Changing an antibody Fv against a bacterial WbuC family cupin

The target was a cupin fold metalloprotein of the WbuC family: MSLIEPSFPLALEPQSGELTVLTDELIERTIAASRNSQRKRIILPFHDGASNTLHRMFNAIQPGSYIRPHRHQNPAKDEALLLLRGALKFFTFHEDGRVDQVRNVAANTTEFGIDVRAGVFHTFIATEQDTVVFEVKPGPWSAATDKDFATWAPEEGSDECADYLDQLLRNSE

The starting binder was this Fv: VH: QVQLVQSGPEVKKPGTSMKISCKASGFNFTSYDMQWVRQARGQRLEWIGWISGSDGKTNYAQKFQERVTITRDMSTSTAYMELSSLRSEDTAVYYCAAALFYLGFFGYWGQGTLVTVSS VL: DIQMTQSPSSLSASVGDRVTITCRASQSINNYLNWYQQKPGRAPKLLIYAAAYLASGVPSRFSGSGSGTDFTLTISSLQPEDFATYYCQQGYSDRATFGQGTKLEIK

Here is the predicted structure of the unmutated complex.
């Protein structure tokens, strides 16, 4: 078996320039990449580099993708999500891991987005194939500081993720 | 197709400087941090530093801080690494690598440049 | 800087063996741990990113696990082309560091 260079990083190459029109073609490219992603999701950033002060991206997410519950606290970052395609369940949590709120949002409906304050533990789960959000949050980005992960939730990539995801979905009915 | 093509091997005397180029193609240069890593024969990979393609910000390993300069040329999509005051311990293969700024892994690597420092 | 310690430094194994290599970080790095394979005279090649995800084209016999400080690379059934040196690398800080490597040799 031959060794092959990686073809799909965790993020697509940014679409940057003085002016970028957000188009269905960019959305479809992001969706296609998310279908091939082992994480079942991928971002398309519109900002150049981690130091940019305002981060904007498409985030394409398939059902079964696990985003570990987290908060943005050091530094504090408010976050907004607008649904462009599909649907998701958005969860907030108390610090001890009990679910606080559950919201269903979907593109082209009366409830089509989320605005979440810094410091709130949250996650979201795609409930339709090819779900896409437009996501906005402040920079700068650093792996070390980006997410304050919830210790009561499974690590991404662990064997427990699928069961935990299923439990969240079942308990939110 | 993504490629990182480095300049050819060099033989240098102690106390001199060397400068290696790394020309990128097949991706948007502004979106990547260009990384430099070296490896002496039989030794571990040793990170030297990086330069942001977008704003030119650099970060260097403490060991190299006083002797290394990493630069870039946006018009040619080329990164450069210069190491001064060379010693025999600097004999190594020097690699450039590209990392997308959200990702902490080195997804694309140059072919390597052997620099030999000897009298 | 974050120190990465691999174990073992070298390992002899036969084709078909199950091989396990470990990597320990000096502080929590969440899942920002990557694995590389390097053959003599070649640049390193990414095998696994974010602790557990296979890079494109990497055979399914490779797997990664772990989080926090302790990480494992496993090859489930060793093939002739897998004899190489393996490195872990943390991507948690903007100052990358590598483990010292594990040389996997034919027994």
């Amino acid at each position: 078996m031959s060794l092959i260079e990686p073809s799909f990083p965790l993020a697509l190459e940014p679409q940057s320039g003085e002016l970028t029109v957000l188009t269905d073609e960019l959305i479809e490219r992001t969706i296609a990449a998310s279908r091939n992603s082992q994480r079942k999701r991928i971002i398309l950033p519109f900002h150049d580099g981690a130091s940019n002060t305002l981060h904007r991206m498409f985030n394409a997410i398939q059902p079964g993708s696990y985003i570990r519950p987290h908060r943005h606290q050091n530094p504090a970052k408010d976050e907004a999500l607008l649904l462009l395609r599909g649907a998701l369940k958005f969860f907030t949590f108390h610090e001890d891991g009990r679910v606080d709120q559950v919201r269903n949002v979907a593109a082209n409906t009366t409830e089509f987005g989320i605005d979440v304050r810094a410091g709130v533990f949250h996650t979201f789960i795609a409930t339709e194939q090819d779900t896409v959000v437009f996501e906005v949050k402040p920079g700068p980005w650093s792996a070390a500081t980006d997410k304050d992960f919830a210790t009561w939730a499974p690590e991404e990539g662990s064997d427990e993720c699928a069961d935990y995801l299923d439990q969240l979905l079942r308990n939110s009915e | 197709q993504v490629q990182l093509v480095q300049s050819g091997p060099e033989v240098k005397k102690p106390g001199t400087s060397m400068k290696i180029s790394c020309k990128a193609s097949g991706f948007n240069f502004t979106s990547y941090d260009m990384q430099w890593v070296r490896q002496a024969r039989g030794q571990r990979l040793e990170w030297i530093g990086w330069i942001s393609g977008s704003d030119g910000k650099t970060n260097y390993a403490q060991k190299f801080q006083e002797r290394v300069t990493i630069t870039r040329d946006m018009s040619t999509s080329t990164a450069y690494m210069e190491l001064s005051s060379l010693r025999s311990e600097d004999t190594a293969v020097y690699y450039c690598a590209a990392a997308l700024f959200y990702l902490g892994f080195f997804g694309y690597w140059g072919q390597g440049t052997l620099v030999t420092v000897s009298s | 800087d974050i120190q990465m310690t691999q174990s073992p430094s070298s390992l002899s194994a036969s084709v078909g063996d199950r091989v396990t290599i470990t990597c320990r970080a000096s502080q929590s790095i969440n899942n920002y741990l990557n694995w590389y394979q390097q053959k003599p005279g070649r640049a390193p090649k990414l095998l696994i990113y974010a602790a557990a995800y296979l890079a494109s084209g990497v055979p399914s016999r490779f797997s990664g696990s772990g989080s926090g400080t302790d990480f494992t690379l496993t090859i489930s059934s060793l093939q002739p082309e897998d004899f190489a040196t393996y490195y872990c690398q943390q991507g948690y800080s903007d100052r990358a560091t590598f483990g010292q490597g594990t040389k996997l040799e034919i027994k």

The site was mostly loops. The heavy chain (HC) met target Leu10 to Pro14, Ile43 to Ser51 and Trp141. The light chain (LC) reached the N-terminal segment, Gln38, Arg39, Ala143, Ala144, Phe149, Glu155 and Glu156. Binder residues are always tagged HC or LC, untagged residues are the target's, and numbering is sequential along each chain.

Every structure and outcome here was computed, and no affinity was measured. Each mutant was built on and compared with the best design so far, called the reference.

The first mutant was HC Ser54Gly, at a CDR-H2 serine that rested against Asp48. Once it was introduced, the predicted interaction weakened, and the change was dropped. The glycine could not be placed with confidence. Losing the side chain may have removed a small packing surface or made the loop too flexible.

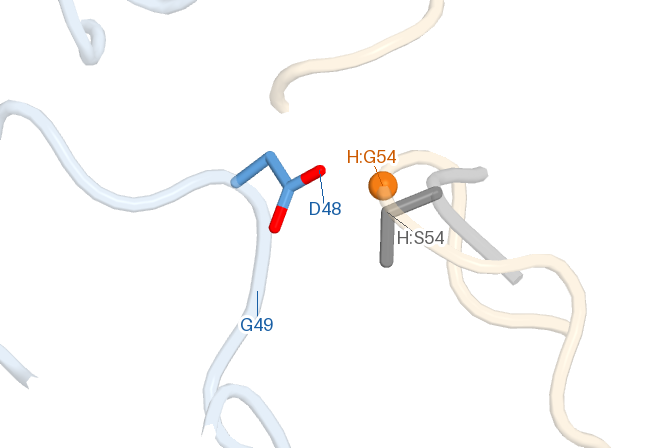
HC Ser54Gly near Asp48 and Gly49, with the old side chain gray, the new one orange and target residues blue. The close-ups each come from a single predicted structure, whose polar contacts are dashed; a bond that most other predictions lack is treated as absent in the text.

HC Gly107Gln replaced a CDR-H3 glycine that only grazed Pro6. It left the modelled hold on the target tighter, and this became the reference. The glutamine had no consistent target contact, but HC Leu100 gained packing on Glu13 while LC Lys45 lost Ile4. The benefit may have been indirect, through the shape of the loop.

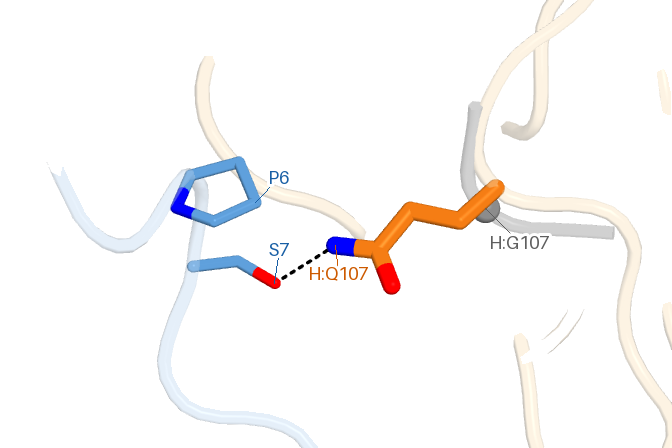
HC Gly107Gln near Pro6 and Ser7.

HC Gly26Ser and LC Asp94Pro came together, in CDR-H1 and CDR-L3, where neither old residue held a stable target contact. With the pair, the complex was predicted to form less readily, and both were discarded. The new residues made no stable contacts either, so the interface offered no explanation. Either change could have strained its loop by restricting the backbone.

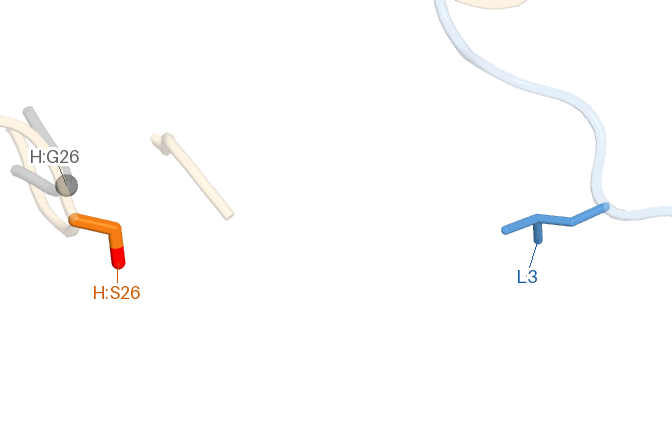
HC Gly26Ser with Leu3.

HC Tyr108Met changed a CDR-H3 tyrosine that had no lasting contact with the target at that stage. The calculation suggested essentially unchanged binding, and the tyrosine stayed. Methionine found no partner either, which probably explains the indifference.

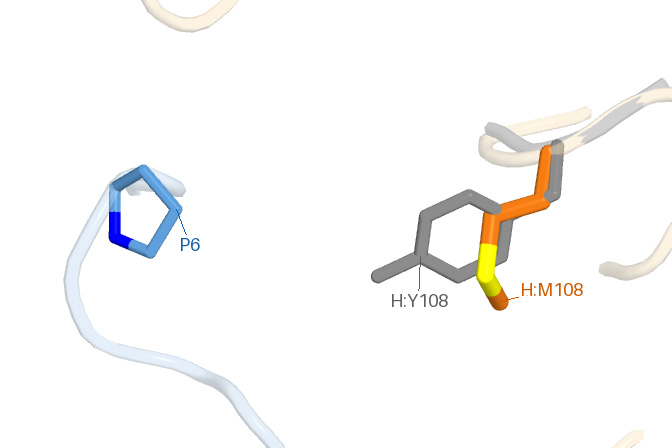
HC Tyr108Met near Pro6.

HC Ala99Asn and HC Gly104Glu altered two CDR-H3 residues, neither in steady contact with the target. Against the reference, they raised predicted affinity, and both were carried forward. HC Glu104 now packed on Trp141, while HC Asn99 still had no regular partner. Glutamate's methylenes can lie against an indole ring, a plausible source of the gain, but neither change was tested alone.

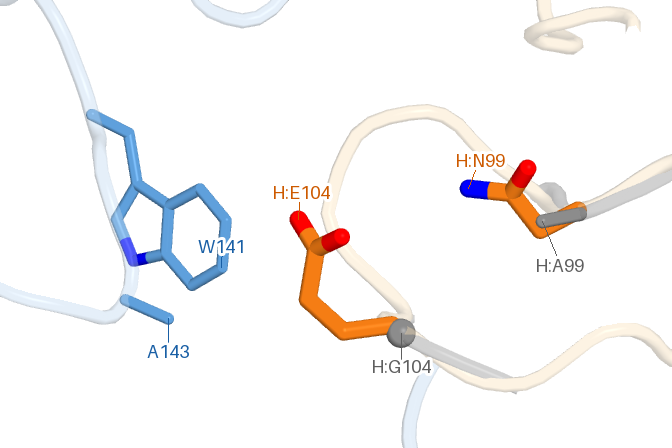
HC Gly104Glu and HC Ala99Asn with Trp141 and Ala143.

HC Asn28Phe replaced a CDR-H1 asparagine that by then just brushed Glu13. The modelled interaction weakened, and the change was not kept. The ring only skimmed Glu13 and Ser16, although HC Thr30 gained packing on Asp48 and HC Leu103 on Pro9. A large hydrophobic group probably had little to bury itself against at this polar edge.

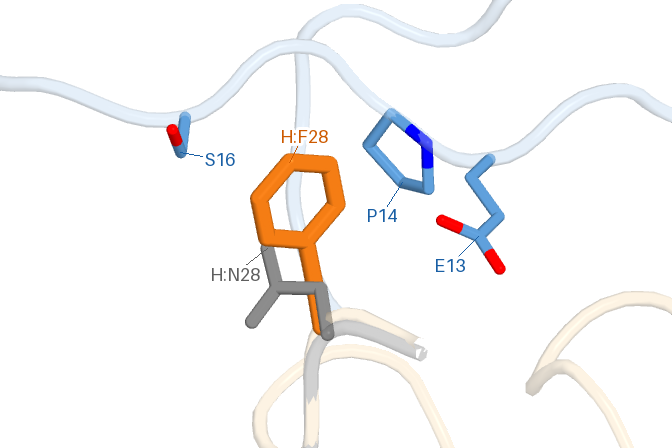
HC Asn28Phe near Glu13, Pro14 and Ser16.

HC Tyr102Trp was paired with LC Tyr49Ala. The CDR-H3 tyrosine had packed on Ala11, Pro45 and Trp141, and the LC framework tyrosine on Pro9 and Leu10. Together they left the predicted hold about as it was, and neither was adopted. Tryptophan kept those partners and added Pro14 and Ile43, whereas alanine lost touch with the target. A gain may have cancelled a loss, or both may have mattered little.

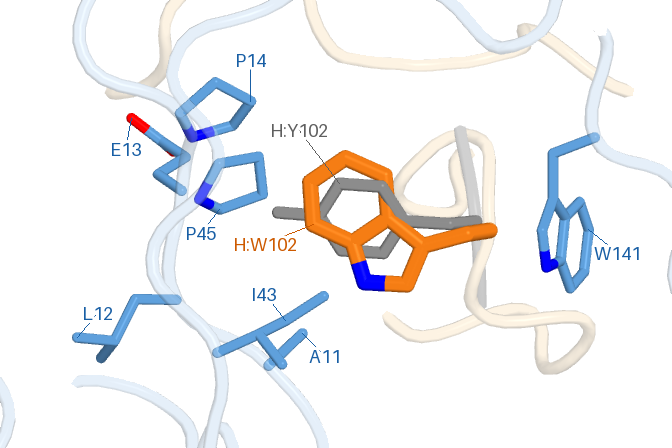
HC Tyr102Trp among Ala11, Leu12, Glu13, Pro14, Ile43, Pro45 and Trp141.

LC Asn30Val changed a CDR-L1 residue lying against Phe149. The modelled complex formed about as readily, so the reference stood. Valine lay against the same ring, suggesting that this contact did not depend on the amide.

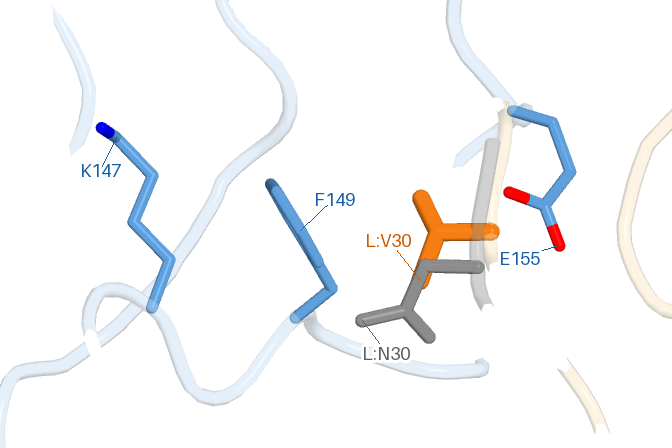
LC Asn30Val near Lys147, Phe149 and Glu155.

LC Tyr92His involved a CDR-L3 tyrosine that packed on Ala144 and hydrogen bonded to its backbone, including a main chain to main chain bond. The prediction suggested much the same binding, and the change was set aside. Histidine kept the packing and the main chain bond but not the other hydrogen bonding, and HC Leu103 picked up Pro9. The backbone pairing, available to either residue, was probably what counted.

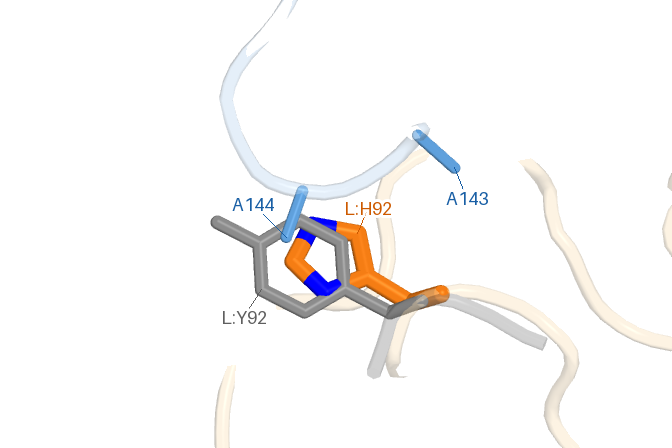
LC Tyr92His beside Ala143 and Ala144.

HC Tyr32Phe and HC Ser54Ala each removed a hydroxyl. The CDR-H1 tyrosine had packed on and hydrogen bonded to Glu13, and the serine had rested on Asp48. The pair kept predicted affinity near that of the reference and was not retained. Both packing contacts survived, but the hydrogen bond went, so neither hydroxyl looked essential. Taken with the glycine mutant, this suggested that HC position 54 needed at least a methyl group.

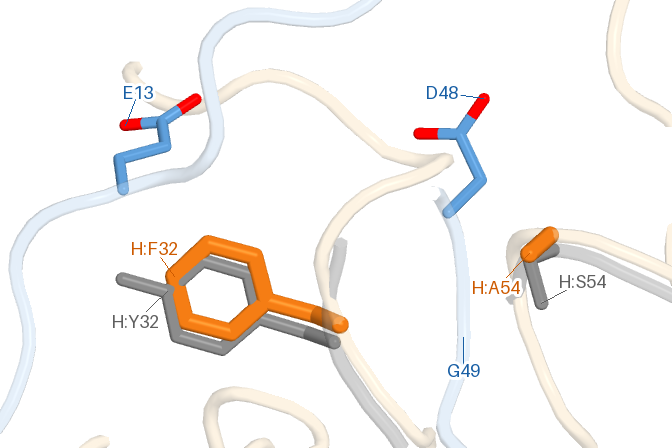
HC Ser54Ala and HC Tyr32Phe with Glu13, Asp48 and Gly49.

HC Leu103Asp put a charge in place of a CDR-H3 leucine that packed on Leu10. Once it was in, the predicted interaction strengthened, and this became the reference. Aspartate made only glancing contact with Pro9 and Leu10. Elsewhere, HC Val2 gained a main chain hydrogen bond with Ile4 and packing on Pro6, and HC Gln3 packed on Met1. The smaller, polar residue may have let the target's N-terminal tail settle against the HC framework, since the local contacts did not explain the gain.

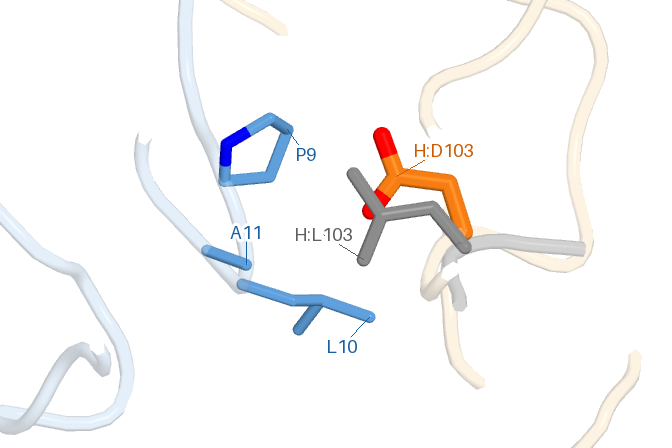
HC Leu103Asp near Pro9, Leu10 and Ala11.

LC Asn31Ser and LC Asp94Asn changed two peripheral residues, the first lightly touching Glu155 and Glu156, the second Ser142. They left the modelled hold looser and were dropped. Serine still brushed both glutamates, but LC Asn94 had no steady contact, and the tail contacts of HC Val2 and HC Gln3 disappeared. A small shift in docking could account for that. Both mutants that replaced LC Asp94 fared worse, but each carried a second change, so the blame could not be assigned.

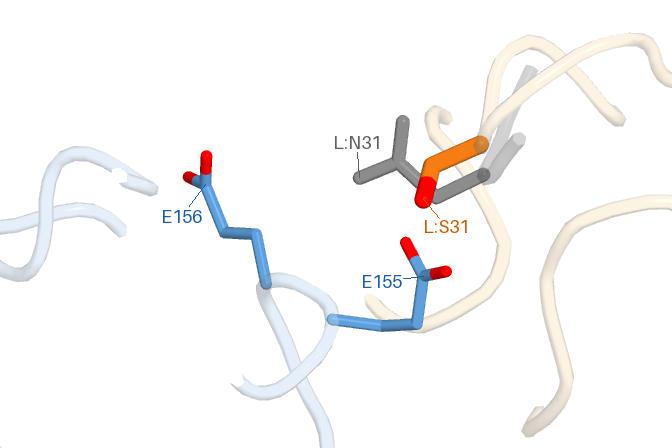
LC Asn31Ser near Glu155 and Glu156.

LC Ala52Ser added a hydroxyl to a CDR-L2 alanine at the fringe of Gly157. The complex was predicted to form about as readily, and the alanine stayed. Serine made the same faint contact, apparently with nothing for its hydroxyl to bond to.

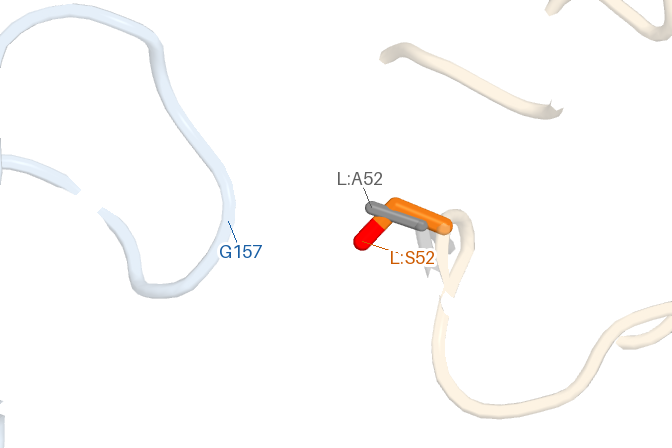
LC Ala52Ser near Gly157.

LC Tyr53Thr replaced a CDR-L2 tyrosine that packed on Gln38 and Arg39 and hydrogen bonded to Glu156. The calculation suggested far poorer binding, and the change was discarded. Threonine packed on and hydrogen bonded to Gln38 but lost Arg39 and Glu156, and the tail contacts of HC Val2 and HC Gln3 went too. Tyrosine's ring and distal hydroxyl likely bridged two target loops that the short threonine could not span.

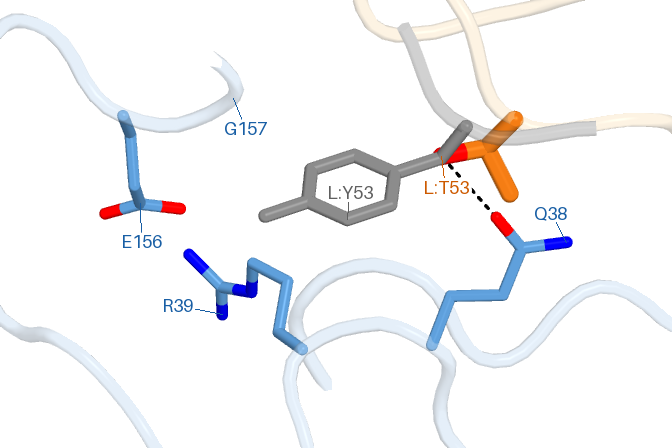
LC Tyr53Thr with Gln38, Arg39, Glu156 and Gly157.

HC Ser52Asp changed a CDR-H2 serine with no regular target contact. It kept predicted affinity at about the reference level and was not adopted. Aspartate also stayed clear of the target, which probably made its charge harmless.

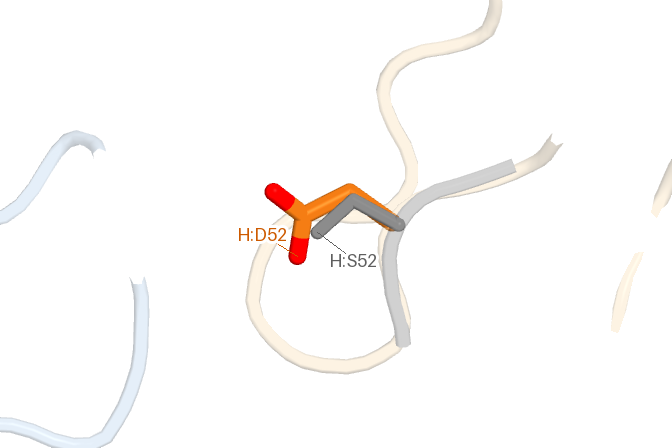
HC Ser52Asp, with no target residue close enough to draw.

The best design carried HC Ala99Asn, HC Leu103Asp, HC Gly104Glu and HC Gly107Gln, all in CDR-H3. Its predicted binding was far better than that of the starting Fv, and its interface was modelled with confidence: VH: QVQLVQSGPEVKKPGTSMKISCKASGFNFTSYDMQWVRQARGQRLEWIGWISGSDGKTNYAQKFQERVTITRDMSTSTAYMELSSLRSEDTAVYYCAANLFYDEFFQYWGQGTLVTVSS VL: DIQMTQSPSSLSASVGDRVTITCRASQSINNYLNWYQQKPGRAPKLLIYAAAYLASGVPSRFSGSGSGTDFTLTISSLQPEDFATYYCQQGYSDRATFGQGTKLEIK

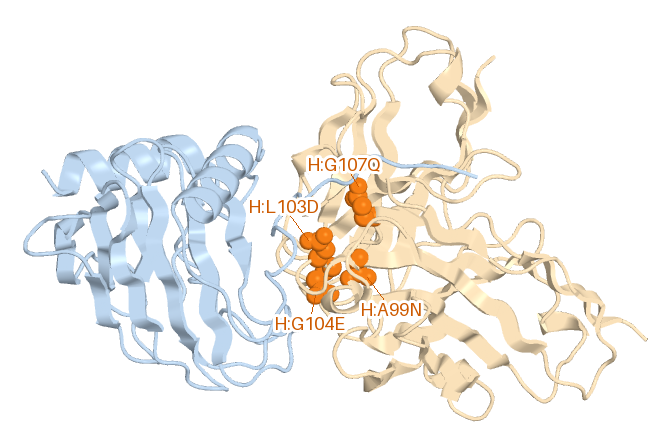
The whole final complex, with the target pale blue, the binder pale orange and the changed side chains as orange spheres.

For this target, the predictions favored an aromatic CDR-H3 core, with HC Phe101 against Pro14 and His47 to Ala50, and HC Tyr102 against Ala11, Ile43, Pro45, His47 and Trp141. They preferred aspartate to leucine at HC 103, and favored HC Glu104 on Trp141 in combination with HC Asn99. In the final model HC Gln107 hydrogen bonded to Ser7, while HC Tyr108 and the first residues of the HC held the target's tail.

The clearest side chain preference was LC Tyr53, reaching from Gln38 and Arg39 to Glu156. Other positions looked more forgiving: tyrosine or histidine at LC 92 for backbone pairing with Ala144, tyrosine or phenylalanine at HC 32, and serine or alanine at HC 54. The predictions argued against shortening LC Tyr53, glycine at HC 54, phenylalanine at HC 28 and, less certainly, replacing LC Asp94.